Biochemist: The site on this Pseudomonas profilin includes a tyrosine at the very end of the chain, beside a helix bearing leucines and glutamates. The binder is a nanobody, and both chains are numbered sequentially.

Target: MSWQAYVDNNLVGTGFVSQGAILGLDGSTWASSPGLCIAPDQIKPVADGLAGILDLGELLKKGLTVNFKKYLVVSPPDSKIITGRGYGDGIVITKTKHSIIVGFHYDSMAPGKCASAVEKLADELIELGY

Starting nanobody: QVQLQESGGGLVQSGGSLRLSCAASRNVSRLQGAGWYRQAPGNQRELVASILFSGITNYVDSVKGRFTISRDIAENTVYLQMNSLNPEDTAVYYCKGLFWRRGSSDLYWGKGTQVTVSS

Predicted starting complex, target first:
Amino acid sequence: MSWQAYVDNNLVGTGFVSQGAILGLDGSTWASSPGLCIAPDQIKPVADGLAGILDLGELLKKGLTVNFKKYLVVSPPDSKIITGRGYGDGIVITKTKHSIIVGFHYDSMAPGKCASAVEKLADELIELGY
Amino acid sequence: QVQLQESGGGLVQSGGSLRLSCAASRNVSRLQGAGWYRQAPGNQRELVASILFSGITNYVDSVKGRFTISRDIAENTVYLQMNSLNPEDTAVYYCKGLFWRRGSSDLYWGKGTQVTVSS
């Protein structure tokens, strides 16, 4: 699968992302690291909020549930990249023109480097028209 | 470092066809995606077509149905078949490639190839 190569190489292969996923804007999984279970109803509202379709302010203040875990949002409200802190790990979410990119990192990993890896992949795909 | 070389440009009459090629060094790592861009005099460089490693393609409206992007993964080569050319397609055409190497990815530009369509 071709989308899996982006997860495996451009996210996990950087060494700054413990697990990653690429999803369609409808929340369907195109590729993911083993063991992730990201439901469409968990992730699609976040993507809609990043796209300006929904106001996520109160939901983001209360936190996100992704992959059966709750994350407190720590990014600024108008950020194009949502970052959150959970118990023992962190999450980064952003979108491209046609997809959602999610990266996770352990507490022992640098959150900023995970966010940079996720953002870099998103920017490269957007540059190519995706 | 990745080196990209375009070829196949030239002069063609209106209604004609050209096939552009963009070849990358085989010693560079994996091609993850590529695009063809063009720049006419006095204009900004614009995306024309792109292709991901998966074979998913994207085209701007002005070339849909006339241009076809493809790639040969084994040869690290990207192609643009341009049919039904008209003078408005006259431009320098650039290849841009996304490559994964040494735990990182980067985008690289080719040097460009001139396409001139006469009436």

How do they meet?

Structural biologist: The nanobody's CDR2 lies against that tyrosine, Y130, and target W3. CDR3 covers target K120, E124, E127 and L128 and reaches N9 and N10. Nothing here is measured in a lab: the structures are computed, and each effect is judged from how a prediction rates the interface.

Biochemist: The first candidate has R30S and N58G. R30 in CDR1 grazes target N9, and N58 in CDR2 packs on target Y130. How does it stack up against the start?

Structural biologist: Far behind in predicted binding, with no reliable pose. Glycine may remove support for Y130 and loosen the backbone, but the mutations aren't separated. The start remains the running best.

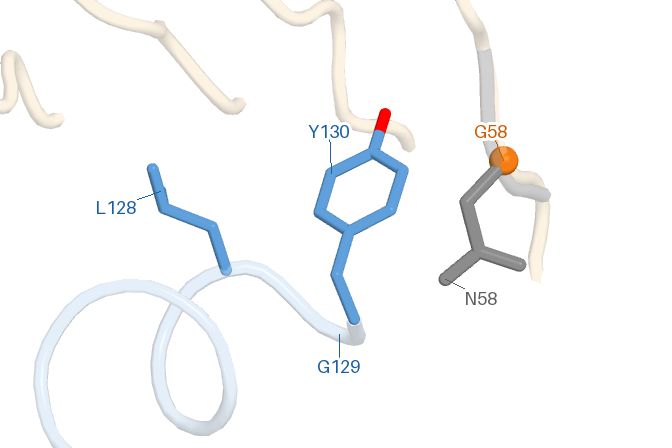
N58G overlaid on the earlier pose near target L128, G129 and Y130, with the old side chain gray, the new orange and target residues blue. Dashes in these pictures mark polar contacts in a single prediction; some don't hold up in repeat predictions, and the text doesn't count them.

Biochemist: L107F changes a CDR3 leucine lying on target E124, E127 and L128. My colleague expects weaker binding. Is that so?

Structural biologist: No, it is predicted to bind more strongly and becomes the running best. F107 keeps those partners, its ring probably covering the leucine and the glutamates' carbon chains more fully. Binder Y37 gains a hydrogen bond to E127 and binder L52 reaches target L125 and L128, though binder L98 leaves L128.

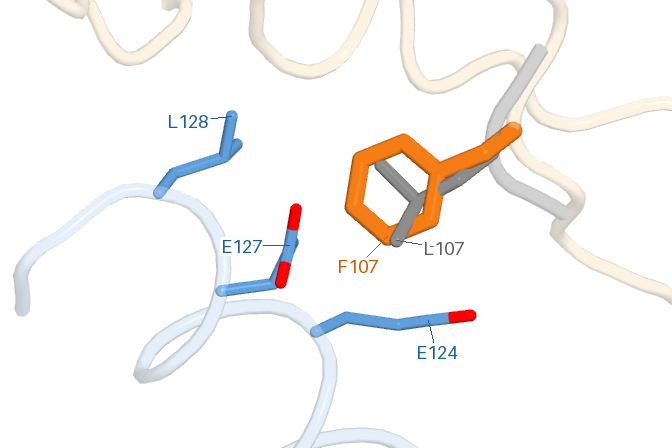
L107F beside target E124, E127 and L128.

Biochemist: G33 in CDR1 skims target Y6 and L128, while L52 nestles against target W3, L125, L128 and Y130. What do G33S and L52G do to complex formation?

Structural biologist: It is predicted to be strongly disfavoured, and no dependable pose emerges. Losing the leucine probably empties a hydrophobic cluster, though serine could also crowd position 33.

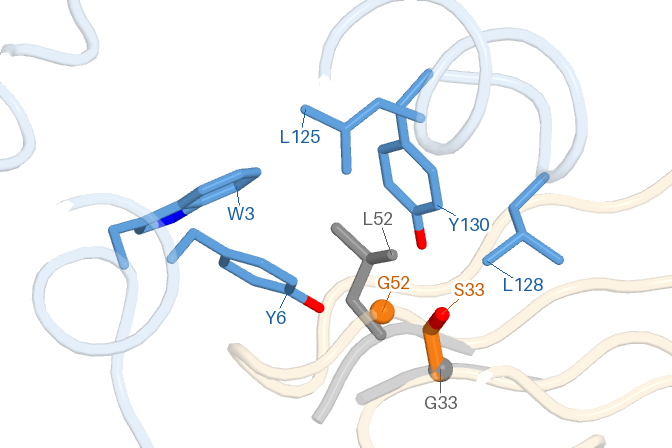
L52G and G33S overlaid on the earlier pose near target W3, Y6, L125, L128 and Y130.

Biochemist: A34 in CDR1 only brushes target L128, as I51 in CDR2 does target Y130. Where do A34F and I51V leave us?

Structural biologist: Roughly level in predicted binding, so neither is kept. Both contacts stay marginal, which may explain the tolerance. Binder L98 regains L128, while binder T57 loses a backbone hydrogen bond to Y130.

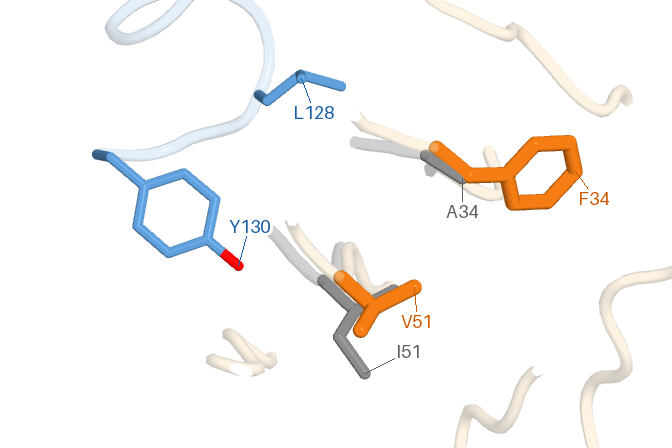
A34F and I51V with target L128 and Y130.

Biochemist: F53 in CDR2 rests on target M1, and S104 in CDR3 hydrogen-bonds to target K120. Would my colleague be right that F53M with S104T binds more poorly?

Structural biologist: No, the prediction is stronger binding, and this becomes the running best. M53 packs on target A5 and Y6, while T104 keeps the bond to K120. Flexible methionine may fit that surface better, although threonine could contribute.

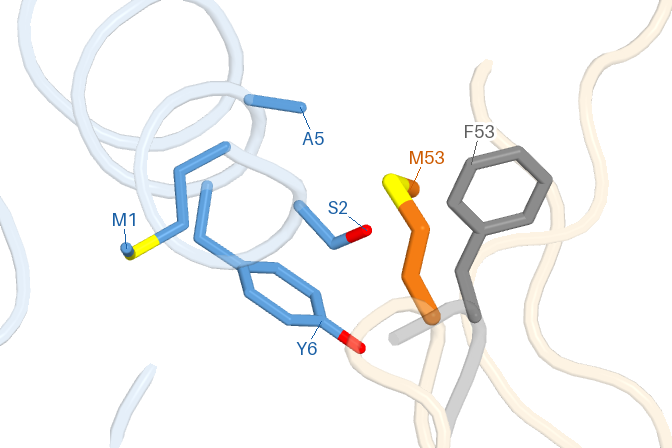
F53M among target M1, S2, A5 and Y6.

Biochemist: What is the forecast for A34Y with L98N? A34 hardly meets target L128, and L98 in CDR3 packs on target E124.

Structural biologist: Complex formation is predicted to be heavily disfavoured, without a credible pose. Since phenylalanine was tolerated at 34, I suspect the loss of leucine's nonpolar surface, but tyrosine's hydroxyl could also be responsible.

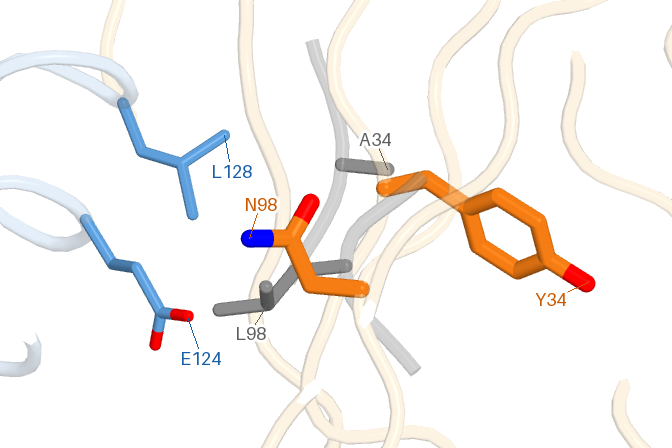
L98N and A34Y near target E124 and L128.

Biochemist: N58 now just skirts target L128 and G129, and W100 in CDR3 lies on target N9 and N10. How does N58T with W100E compare?

Structural biologist: It is predicted to trail badly, with no settled pose. Glutamate replaces a broad ring with a charge near an already acidic site, a plausible cost, though N58T is not excluded.

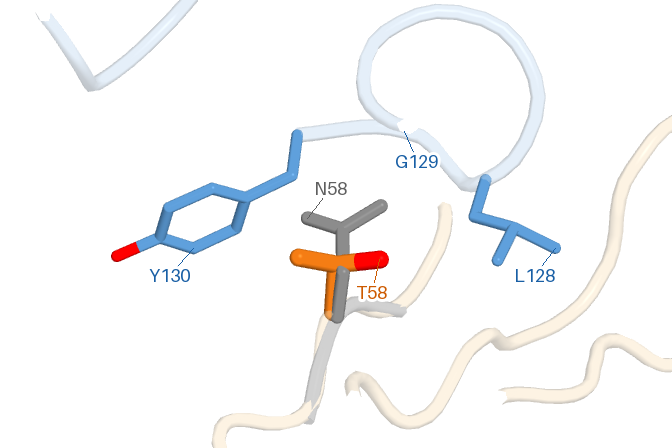
N58T overlaid on the earlier pose near target L128, G129 and Y130.

Biochemist: L98 sits on target E124, and S105 in CDR3 hydrogen-bonds to target N10, E124 and, through a backbone bond, K120. Is my colleague right to expect weaker binding from L98F with S105F?

Structural biologist: Yes, far weaker by prediction, and the pose is uncertain. Phenylalanine cannot replace serine's hydroxyl bonds, and the added rings may crowd the helix.

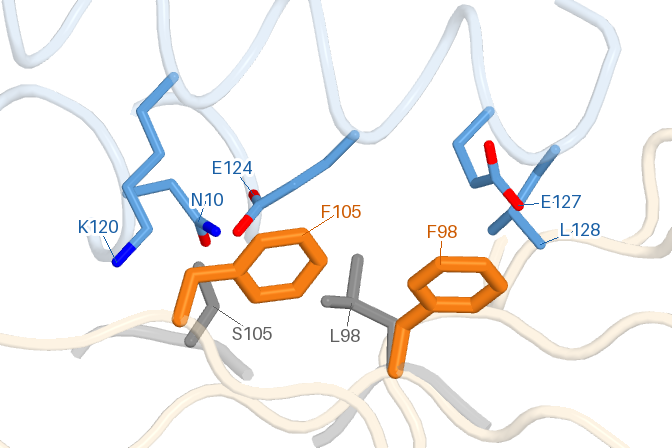
S105F and L98F overlaid on the earlier pose near target N10, K120, E124, E127 and L128.

Biochemist: M53 contacts target A5 and Y6, and F107 covers target E124, E127 and L128. How should M53W with F107L affect complex formation?

Structural biologist: It is predicted to be strongly disfavoured. W53 only grazes target M1 and Y6. L107 keeps its partners, but the Y37 bond to E127 and L52's packing on L128 go, reversing gains that came with phenylalanine. New hydrogen bonds from binder S50 to target Y130 and binder N58 to target G129 apparently cannot compensate. Both mutations may cost something.

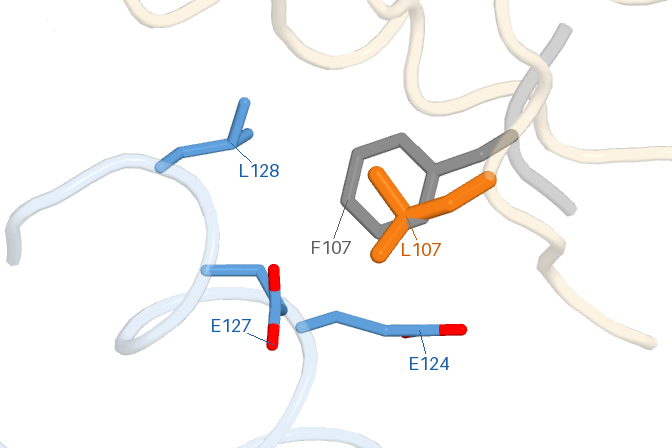
F107L beside target E124, E127 and L128.

Biochemist: How do N58H and F107H stack up? N58 is at the fringe of target L128 and G129, and F107 is on target E124, E127 and L128.

Structural biologist: Far behind in predicted binding, with no trustworthy pose. Histidine is smaller and more polar than phenylalanine, so it may cover L128 poorly, but position 58 could matter too.

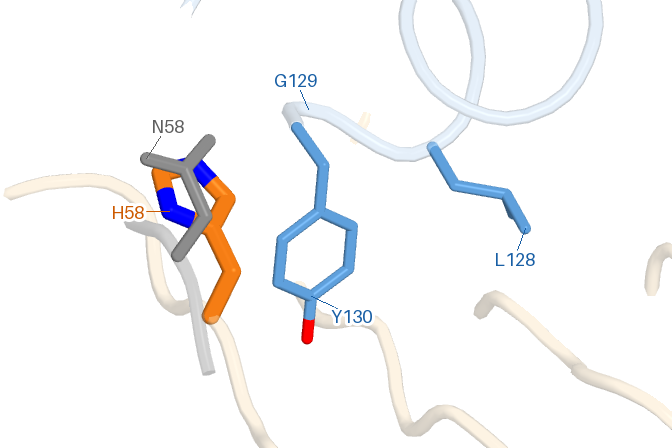
N58H near target L128, G129 and Y130.

Biochemist: S54 in CDR2 touches target S2, and L98 touches target E124. My colleague thinks S54N with L98F weakens binding. Your opinion?

Structural biologist: The prediction agrees: it is weaker. N54 adds target M1, F98 spreads onto target E127 and L128, and binder D106 forms a salt bridge with target K120. However, binder F107 loses E124 and E127, and binder S105 loses its bond to target N10. The new ring may compete with F107. A pose survives here, which casts suspicion on S105F in the earlier pairing.

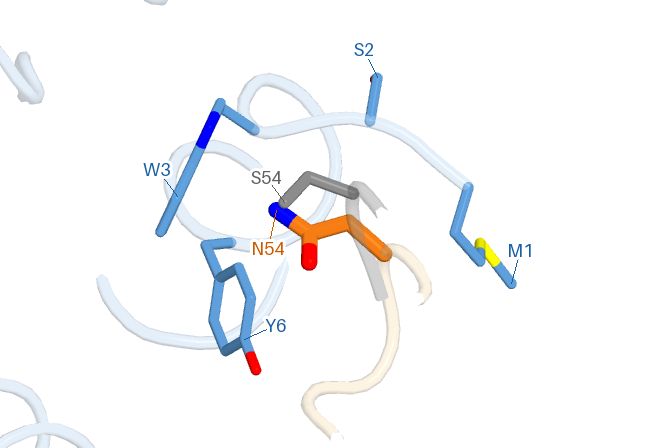
S54N with target M1, S2, W3 and Y6.

Biochemist: From those same contacts, S54 on target S2 and L98 on target E124, what do S54E and L98Y do to the complex?

Structural biologist: Its formation is predicted to be greatly disfavoured, and no convincing pose appears. Tyrosine might add an awkward hydroxyl to the crowding at 98, but the charge at 54 is another suspect.

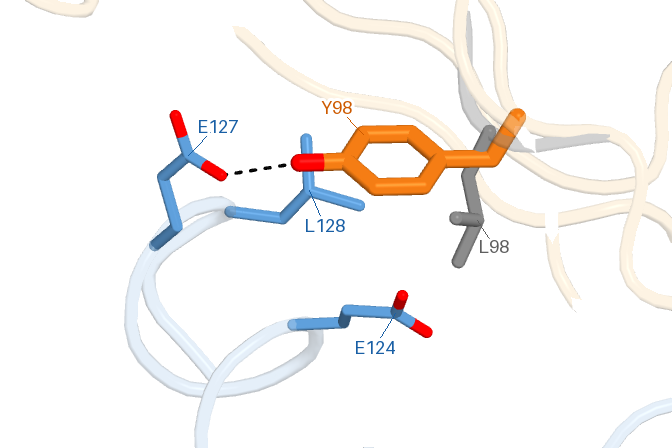
L98Y near target E124, E127 and L128.

Biochemist: S50 in CDR2 packs on target L128 and hydrogen-bonds to its backbone. Where does S50F stand?

Structural biologist: Far behind in predicted binding, lacking a reliable pose. This mutation acts alone: it removes the hydroxyl and probably forces a ring into space that suits only a small residue.

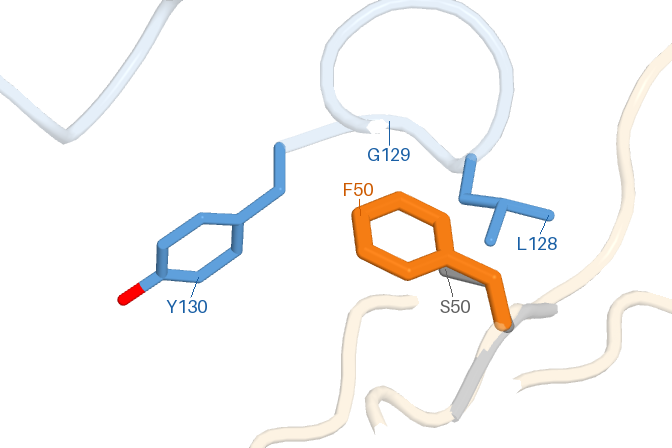
S50F overlaid on the earlier pose near target L128, G129 and Y130.

Biochemist: R30 grazes target N9, and T104 hydrogen-bonds to target K120. Does R30I with T104V bind more poorly, as my colleague suspects?

Structural biologist: No, predicted binding is comparable, and the running best stays. I30 has no consistent contact, and V104 only brushes K120. That hydrogen bond seems dispensable, unless the mutations offset each other.

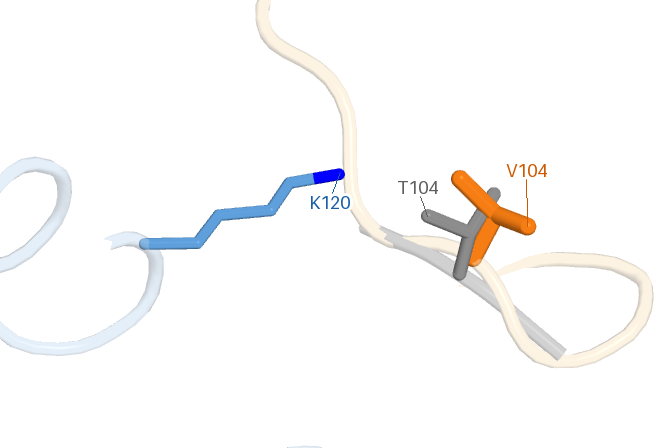
T104V beside target K120.

Biochemist: Now R30I, again at the edge of target N9, comes with I56V in CDR2, where isoleucine packs on target W3 and Y130. What happens to complex formation?

Structural biologist: It is predicted to be favoured, and both mutations enter the running best. I30 again has no stable contact. V56 gives up W3 but packs on Y130 and makes a backbone hydrogen bond to it. The shorter side chain may let the strand settle closer, though its effect is not isolated.

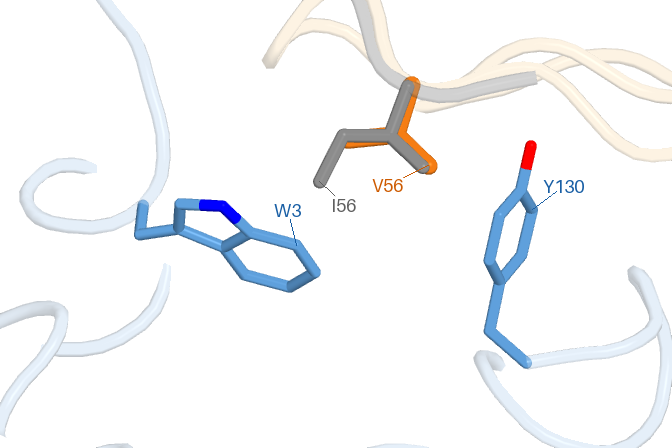
I56V with target W3 and Y130.

Biochemist: L52 lies among target W3, L125, L128 and Y130, and F107 on target E124, E127 and L128. How does L52R with F107H compare?

Structural biologist: It falls far behind in predicted binding, with no dependable pose. Arginine would bring charge into a hydrophobic cluster, and histidine would thin the nonpolar cover on the helix. Either could suffice.

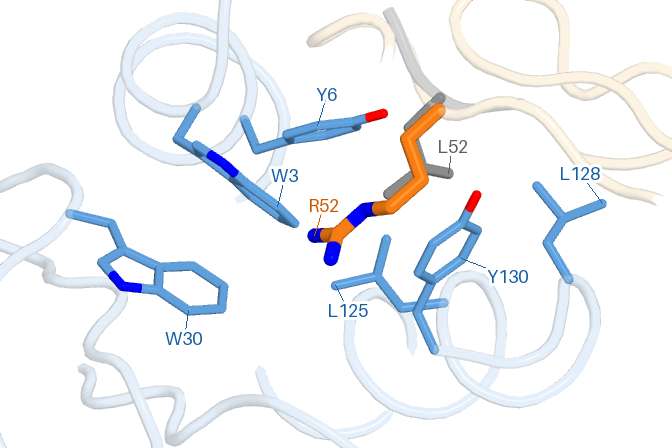
L52R overlaid on the earlier pose near target W3, Y6, W30, L125, L128 and Y130.

Biochemist: D106 in CDR3 scarcely reaches target E124, while F107 packs on it and on E127 and L128. My colleague expects D106G with F107V to weaken binding. True?

Structural biologist: Yes, the predicted loss is large and the pose is unresolved. Valine is probably too short to span that patch, and glycine may loosen the loop.

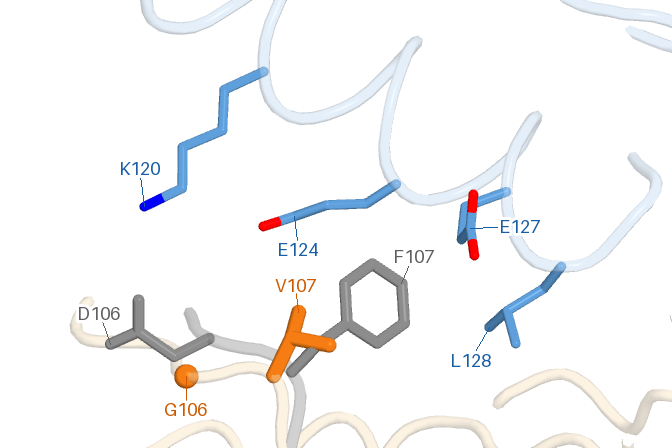
F107V and D106G overlaid on the earlier pose near target K120, E124, E127 and L128.

Biochemist: S54 now rests on target S2 and W3, and D106 still skims target E124. What is the forecast for S54P with D106N?

Structural biologist: Complex formation is predicted to be favoured, and both are kept. Neither new residue holds a steady contact, so the explanation is indirect. Binder M53 trades target A5 for S2 and W3, and binder Q32 gains target M1. Proline may shape the CDR2 turn, while asparagine removes a negative charge near E124.

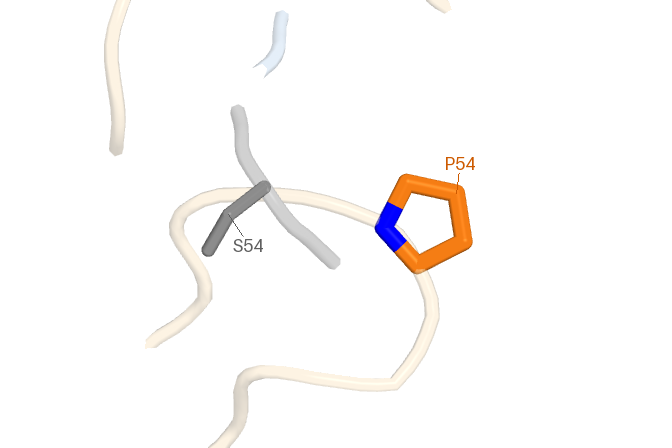
S54P, with the old binder overlaid on the new pose and no target residue close enough to draw.

Biochemist: Which design comes out best overall?

Structural biologist: That one, carrying R30I, F53M, S54P, I56V, S104T, D106N and L107F. It is predicted to bind far better than the start, with a confidently modelled interface.

Final nanobody: QVQLQESGGGLVQSGGSLRLSCAASRNVSILQGAGWYRQAPGNQRELVASILMPGVTNYVDSVKGRFTISRDIAENTVYLQMNSLNPEDTAVYYCKGLFWRRGTSNFYWGKGTQVTVSS

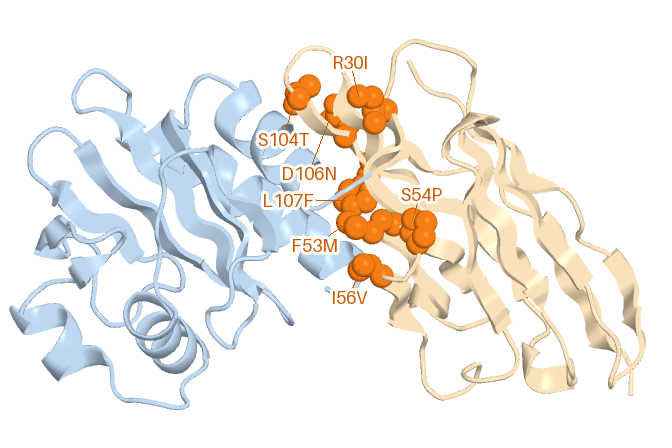
The whole final complex, with the target pale blue, the binder pale orange and side chains that differ from the start as orange spheres.

Biochemist: So what does this target want from a binder?

Structural biologist: The predictions favor nonpolar packing edged with hydrogen bonds. In CDR2, that means leucine at 52 against target W3, L125 and Y130, methionine at 53 along the target's first residues, and a small serine at 50 bonding to the L128 backbone. Binder V56, T57 and N58 hold Y130 through backbone hydrogen bonds, and Q32 in CDR1 bonds to target Y6 and N10.

In CDR3, they favor phenylalanine at 107 over target E124, E127 and L128, with leucine beside it at 98. Binder W100 covers target N9 and N10, S105 bonds to target K120 and E124, and K96 and framework Y37 engage target E127. Positions 30 and 104 appear more forgiving.

The clearest thing to avoid is bulk at 50. Paired mutations also argue, less certainly, against glycine or charge at 52, smaller or more polar residues at 107, rings at 98 or 105, and replacing N58 or W100.